# Interface review of a minibinder against Mini-circle protein

## The starting design

The starting design was a largely helical, 76-residue minibinder with no reliably predicted position on its target, Mini-circle protein. None of the binders described here was made or assayed, and all structures and binding effects are computed predictions.

Target sequence: MPRMTTERTESIPRVDPSTTSGEREALEQWLDWHRATLARKCEGLDDAQLRTLSAAPSDLNLLGLVRHMAEVERGWFRNVLAGEKAAWIYATDEDNDRDIHVTDEDTYEEAYATWQAEIAHANALAAGHGLDDIGVGKHRGGKTYNLRWIYLHMIEEYARHNGHADLIRERVDGATGY

Starting binder sequence: MTEFEKMLESKETVEDLEEAVEKLKLEIYTENAYENVDALRDRVVEQKGLDPDNPEYSKLIKRVDRVRDMMDKPGE

Predicted structure:
Amino acid sequence: MPRMTTERTESIPRVDPSTTSGEREALEQWLDWHRATLARKCEGLDDAQLRTLSAAPSDLNLLGLVRHMAEVERGWFRNVLAGEKAAWIYATDEDNDRDIHVTDEDTYEEAYATWQAEIAHANALAAGHGLDDIGVGKHRGGKTYNLRWIYLHMIEEYARHNGHADLIRERVDGATGY
Amino acid sequence: MTEFEKMLESKETVEDLEEAVEKLKLEIYTENAYENVDALRDRVVEQKGLDPDNPEYSKLIKRVDRVRDMMDKPGE
Repeated sequence: MPRMTTERTESIPRVDPSTTSGEREALEQWLDWHRATLARKCEGLDDAQLRTLSAAPSDLNLLGLVRHMAEVERGWFRNVLAGEKAAWIYATDEDNDRDIHVTDEDTYEEAYATWQAEIAHANALAAGHGLDDIGVGKHRGGKTYNLRWIYLHMIEEYARHNGHADLIRERVDGATGY
Repeated sequence: MTEFEKMLESKETVEDLEEAVEKLKLEIYTENAYENVDALRDRVVEQKGLDPDNPEYSKLIKRVDRVRDMMDKPGE
């Protein structure tokens, strides 16, 4: 029997990085590739599946990773690069890991929308800076960071968590890849 | 002395100190963040010494310590 494909939405687009771009374009393309990869790891799962803790004793879960990356995007672009002093999204002074510690009330619809909004804001801010521009905010003991470092760190952070997402997704429904 | 530290000189009650925690959270990415966190923690400890059976001061100390932890967690 042929597969029914008429009601499927397309997978979230992911563009492979160019192999010959200059530094700025390479950093942007690899970051975008990893942003898309995390979203793809969440495709086709319901909220209960996305909340599943698959790697005991770790609290990591796919929904929590999306919430975590929204925090990371906000922290590095809005606060460290641009100095906007934006509040934590999920973390609280009662639970610094409230991004990961999801409850039955936390949904992918909210987390995805929040995460995508932070990405759009981050891209708009980054467009106004060169790679050597030092962010006006501070982090990690009052240090300053230029945009090049922020891009490299964002790529490192996403790559690490996409590795986590790969294993978590496989445990949830057997899907592999990326 | 930072402006935050000057503000703390008049803060005595649990309510005052809770407000100071909220203000601190808005400034954790500034040049003076570590000095301000330490100053707030010291102020809460000082007020706890004057009212040692009040459990709210111990809760406030833990809240301040968690704010400090967030300042050190680089987007985990």

Each candidate was built from the best design so far and compared with it. Substitutions always refer to the binder.

## The binder's helices and loops

The first candidate carried R63M in helix 4, where Arg63 had no assignable target partner. Our calculations indicated that the substitution disfavored complex formation. Methionine removed a positive charge, but the binder's placement remained uncertain, so no particular contact could explain the decline.

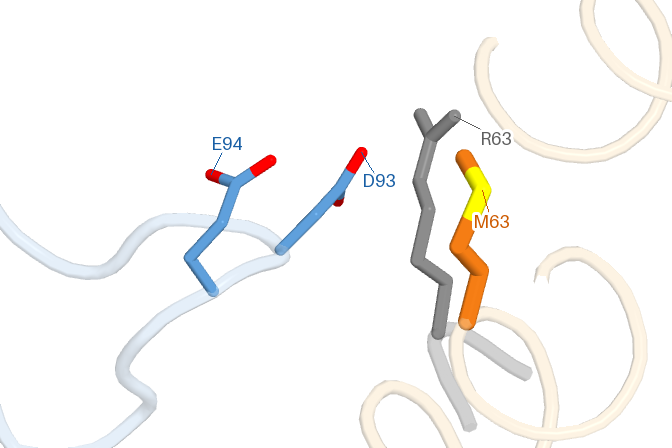
R63M with target Asp93 and Glu94, showing the old side chain in gray, the new one in orange and target residues in blue. Dashes in these pictures mark polar contacts in a single prediction; only those that persist from model to model count as bonds in the text.

Y29A removed the aromatic ring of Tyr29, in the loop after helix 2, whose contacts were likewise undefined. The predicted binding outlook was negative. The alanine variant also lacked a dependable placement, leaving the cause open.

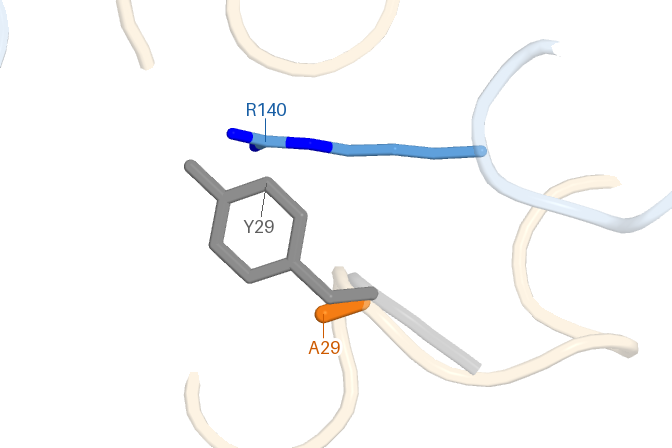
Y29A with target Arg140, the old binder superimposed on the new pose.

K73L put a hydrophobic side chain in the C-terminal tail, where Lys73 had no established partner. Engineered into the starting design, it was predicted to loosen binding. No clear interface emerged to show why.

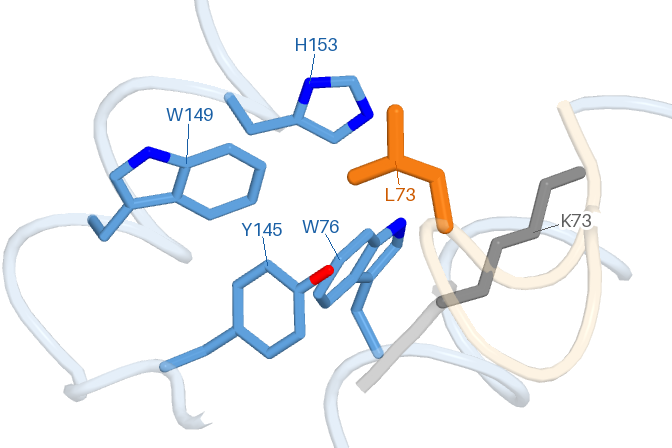
K73L with target Trp76, Tyr145, Trp149 and His153, the old binder superimposed on the new pose.

L26S exchanged Leu26 in helix 2, also without defined contacts, for a small polar residue. Against the starting design, it was predicted to make a poorer binder. Serine offers less nonpolar surface and suits a helix less well, though the unsettled model could confirm neither explanation.

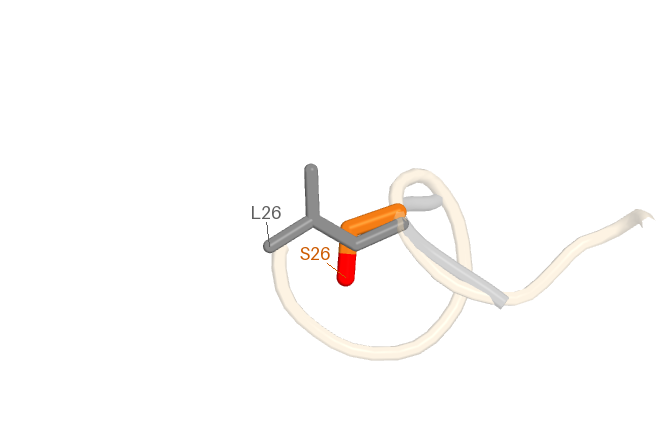
L26S, with the old binder superimposed on the new pose and no target residue near enough to draw.

## The C-terminal end and helix 2

E76R reversed the side-chain charge of the binder's last residue, Glu76, which had no identifiable partner. It was computed to be strongly favorable for binding, and this candidate became the best design so far. The binder now took a defined position. Arg76 formed a salt bridge with target Asp59, lay against target Leu60, and hydrogen-bonded through its backbone to target Arg160 and His161. Arginine probably anchored the tail beside an aspartate that would have repelled glutamate.

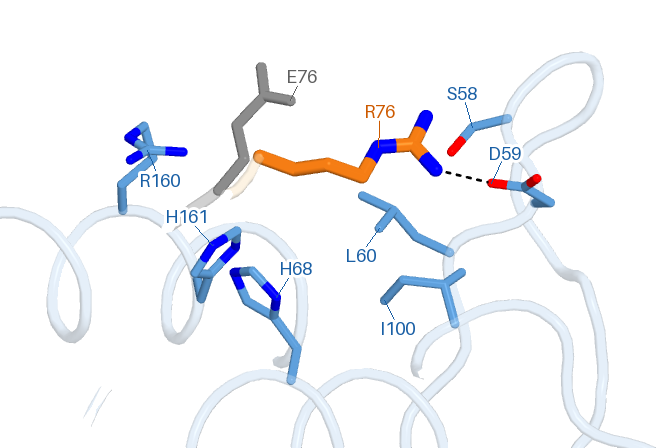
E76R with target Asp59, Leu60, Arg160, His161 and their neighbors.

E22H replaced Glu22 in helix 2, which sat close to the similarly charged target Asp93. Our calculations indicated that it strongly disfavored complex formation relative to the E76R design. The binder could no longer be placed reliably. Relieving a repulsion would ordinarily be expected to help, so the contacts did not explain this result.

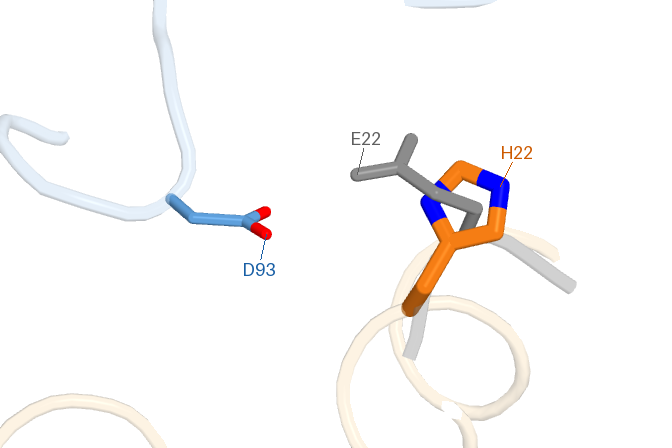
E22H with target Asp93.

M71S shortened Met71 in helix 4, whose backbone was hydrogen-bonded to that of target Arg140. The binding outlook was negative in the model. The backbone of Ser71 bonded to target His139 instead. Elsewhere, binder Leu26 lost its packing against target Ala87, binder Tyr34 its hydrogen bond to the backbone of target Gly141, and binder Pro74 its packing against target His139. These scattered losses suggested that methionine helped set the position of the whole binder.

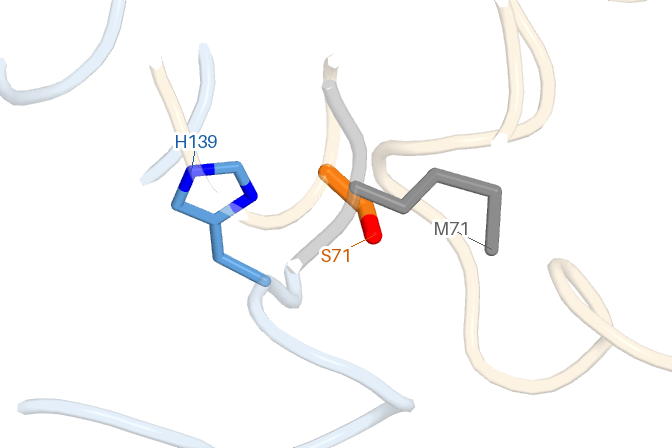
M71S with target His139.

V21R placed a long, positive side chain in helix 2, where Val21 only grazed target Asp93. Introduced into the best design so far, it was predicted to loosen binding greatly. No trustworthy arrangement remained, despite the prospect of a salt bridge. Arginine may have disturbed local packing, but the faint original contact gave little evidence.

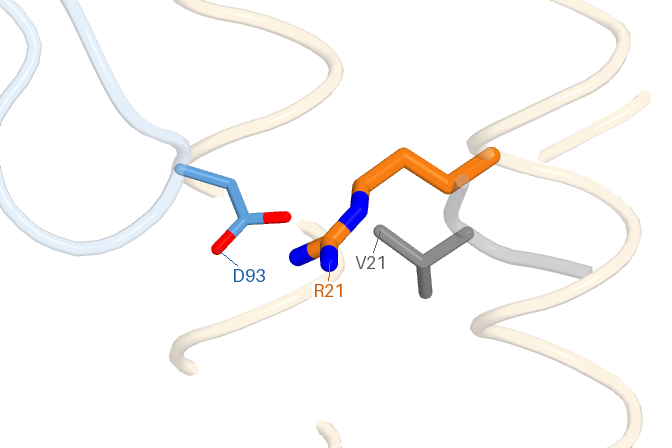
V21R with target Asp93, the variant superimposed on the earlier design's pose.

## The central loop, helix 4 and the tail

Y29F+S58D+M70R altered the central loop and helix 4. Binder Tyr29 had rested against target Asn79, Val80 and His139 and shared a backbone hydrogen bond with target Lys138. Binder Met70 had packed against target Trp88 and Asn96, while binder Ser58 had no lasting contact. Against the best design so far, the combination was predicted to give a much poorer binder. The defined interface disappeared. Losing the tyrosine hydroxyl or putting charge at a packing site could have contributed, but no substitution could be singled out.

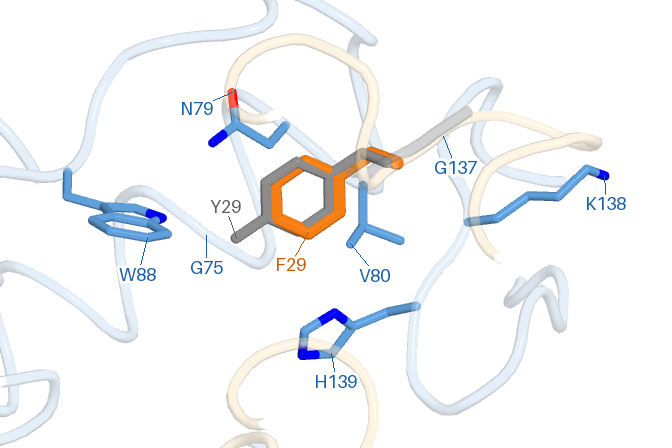
Y29F with target Asn79, Val80, Trp88, Lys138, His139 and nearby residues.

P74Y changed Pro74 in the tail, which leaned on target His139. It was computed to be highly unfavorable for binding. The binder's position became uncertain. Proline restricts the backbone, and a bulkier, more flexible tyrosine may have stopped the tail from presenting Arg76 to its partners.

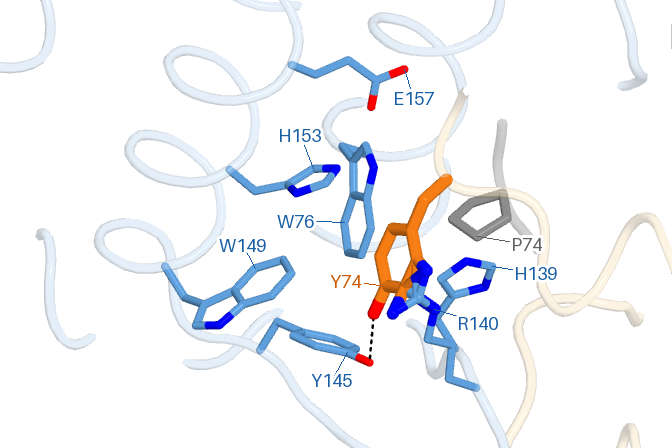
P74Y with target residues including Trp76, His139, Arg140, Tyr145 and Trp149.

Y29F+T30N+M70R revisited binder Tyr29, beside target Asn79, Val80 and His139, and binder Met70, beside target Trp88 and Asn96. It also replaced loop residue Thr30, which brushed target Lys85 and Lys138. The predicted binding outlook was strongly negative. Again, no reliable contacts remained. The recurrence of Y29F+M70R cast suspicion on that pair without separating their effects.

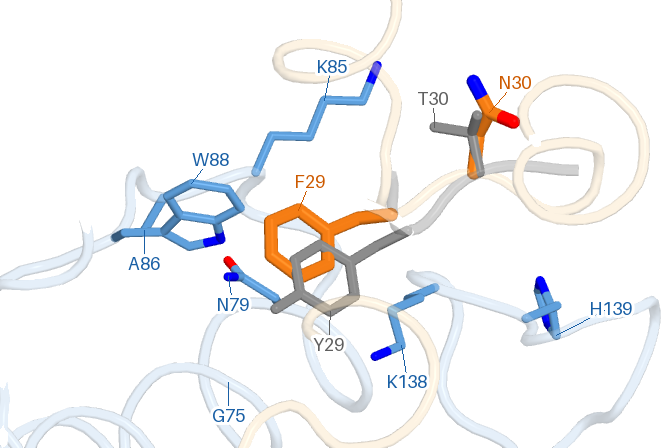
Y29F+T30N with target Asn79, Lys85, Trp88, Lys138, His139 and their neighbors.

R76Y replaced the terminal arginine, which paired with target Asp59 and also contacted target Leu60, Arg160 and His161. Our calculations indicated that it disfavored complex formation. Tyr76 settled elsewhere, against target Glu71, Val72 and His139, with its backbone bonded to target Arg140. Binder Leu26 lost its packing against target Ala87, as did binder Pro74 against target His139. The new aromatic contacts apparently could not make up for the charged anchor.

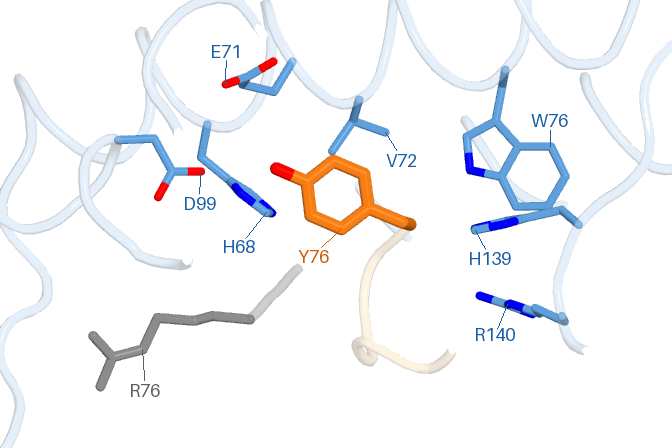
R76Y with target residues including Glu71, Val72, His139 and Arg140, the old binder superimposed on the new pose.

Y29E+M70H+D72Q put an acid in place of the ring lying against target Asn79, Val80 and His139, and a histidine in place of the methionine against target Trp88 and Asn96. It also neutralized Asp72 in helix 4, which lightly touched target Arg140 and Gly141. Built into the best design so far, the set was predicted to weaken binding sharply. The model gave no dependable placement. Polar replacements at the packing sites were a plausible cause, though their separate effects were unknown.

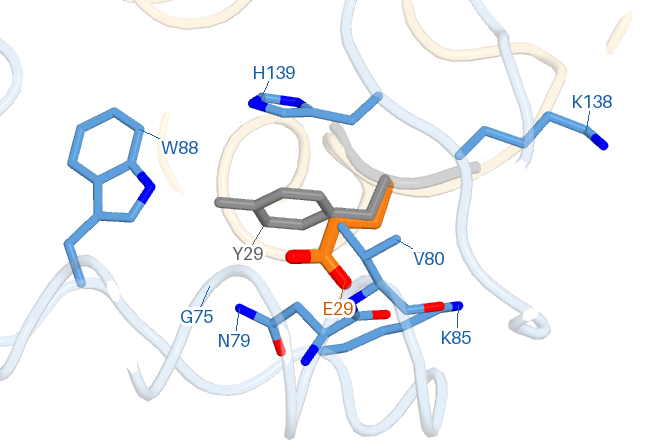
Y29E with target residues including Asn79, Val80, Lys138 and His139, the variant superimposed on the earlier design's pose.

## The target loop from Trp88 to Asn96

R66N shortened Arg66 in helix 4, which lay along target Asp93, Glu94 and Asn96. It had hydrogen-bonded to the backbone of Asp93 and, through its own backbone, to Asn96. Against the E76R design, the substitution was predicted to make a better binder, and it was carried forward. Asn66 kept those hydrogen bonds but no longer packed against target Glu94, and binder Pro74 lost its packing against target His139. A compact amide may have supplied the same bonding with less flexibility to give up.

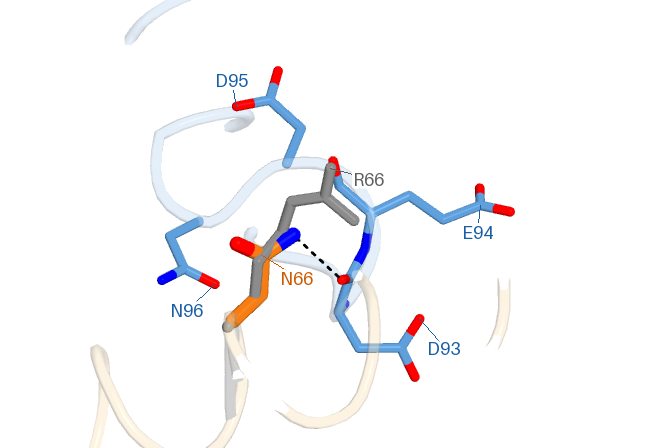
R66N with target Asp93, Glu94, Asp95 and Asn96.

K23V+I28Q+L50K changed helix 2, the central loop and helix 3, respectively. Binder Ile28 had packed against target Trp88, whereas binder Lys23 and Leu50 made no persistent target contact. The combination was computed to be favorable for binding, and it joined E76R and R66N in the best design so far. Gln28 still lay against target Trp88, and Val23 and Lys50 gained no steady partners. The benefit could have come from the amide meeting the indole ring or from changes within the binder; the contacts did not settle which.

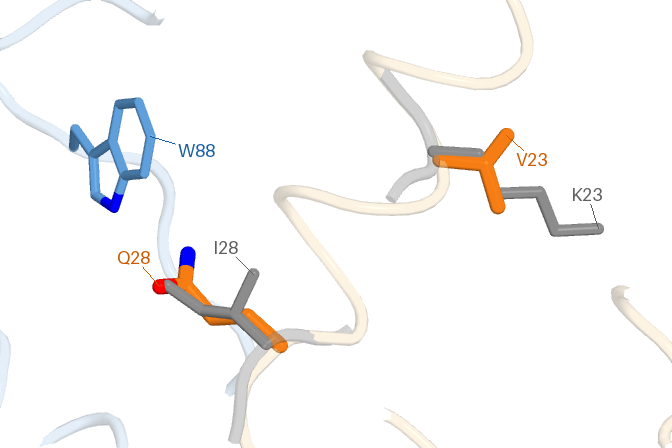
I28Q+K23V with target Trp88.

V21R+M70L+R76Y replaced the valine grazing target Asp93, the methionine against target Trp88 and Asn96, and the arginine paired with target Asp59. Our calculations indicated that the set strongly disfavored complex formation. The binder lost its defined position. V21R and R76Y had each been setbacks alone and probably contributed here, so the effect of M70L could not be judged.

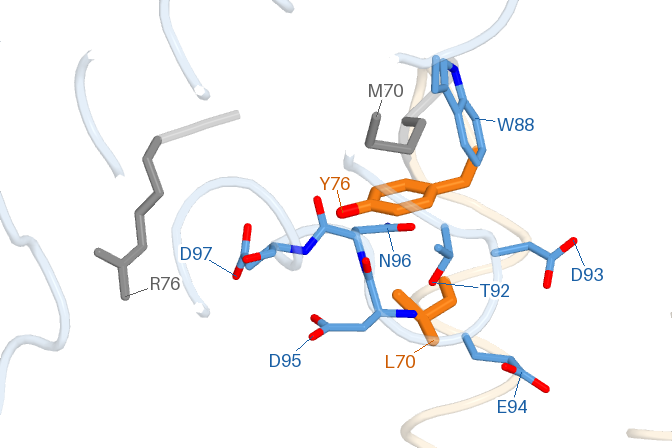
R76Y+M70L with target Trp88 and Thr92 through Asp97, the variant superimposed on the earlier design's pose.

## The assembled interface

The best design overall carried K23V+I28Q+L50K+R66N+E76R. It was predicted to bind far better than the starting design, with a confidently modelled interface.

Final binder sequence: MTEFEKMLESKETVEDLEEAVEVLKLEQYTENAYENVDALRDRVVEQKGKDPDNPEYSKLIKRVDNVRDMMDKPGR

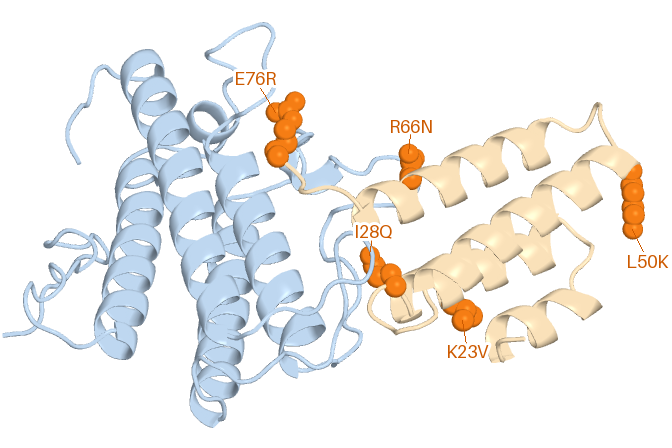
The final complex, with the target in pale blue, the binder in pale orange and side chains that differ from the start as orange spheres.

## What the target wants from a binder

The predictions most clearly favored arginine at binder position 76, where it paired with target Asp59 and outperformed both glutamate and tyrosine. At the target's acidic loop, they favored a short, neutral hydrogen-bonding side chain, asparagine, at binder position 66, while binder Lys25 and Arg63 supplied salt bridges to target Asp93. Binder Glu27 added a salt bridge to target Lys85.

The favored design packed Gln28 and Met70 against target Trp88, the hydrophobic Leu26 against target Ala87, and the aromatic Tyr29 against target Asn79, Val80 and His139. Binder Tyr29, Tyr34 and Met71 hydrogen-bonded along target Lys138 to Gly141, with binder Glu31 and Pro74 resting on the same stretch. Val23, Gln28 and Lys50 in the binder were supported only as a group.

The predictions argued against shrinking binder Leu26, Tyr29 or Met71, making Arg63 or Lys73 hydrophobic, putting tyrosine in place of Pro74, or changing Tyr29 and Met70 together. They also cautioned against relying on charge alone near target Asp93, since V21R and E22H each looked electrostatically reasonable yet brought a large predicted loss of binding.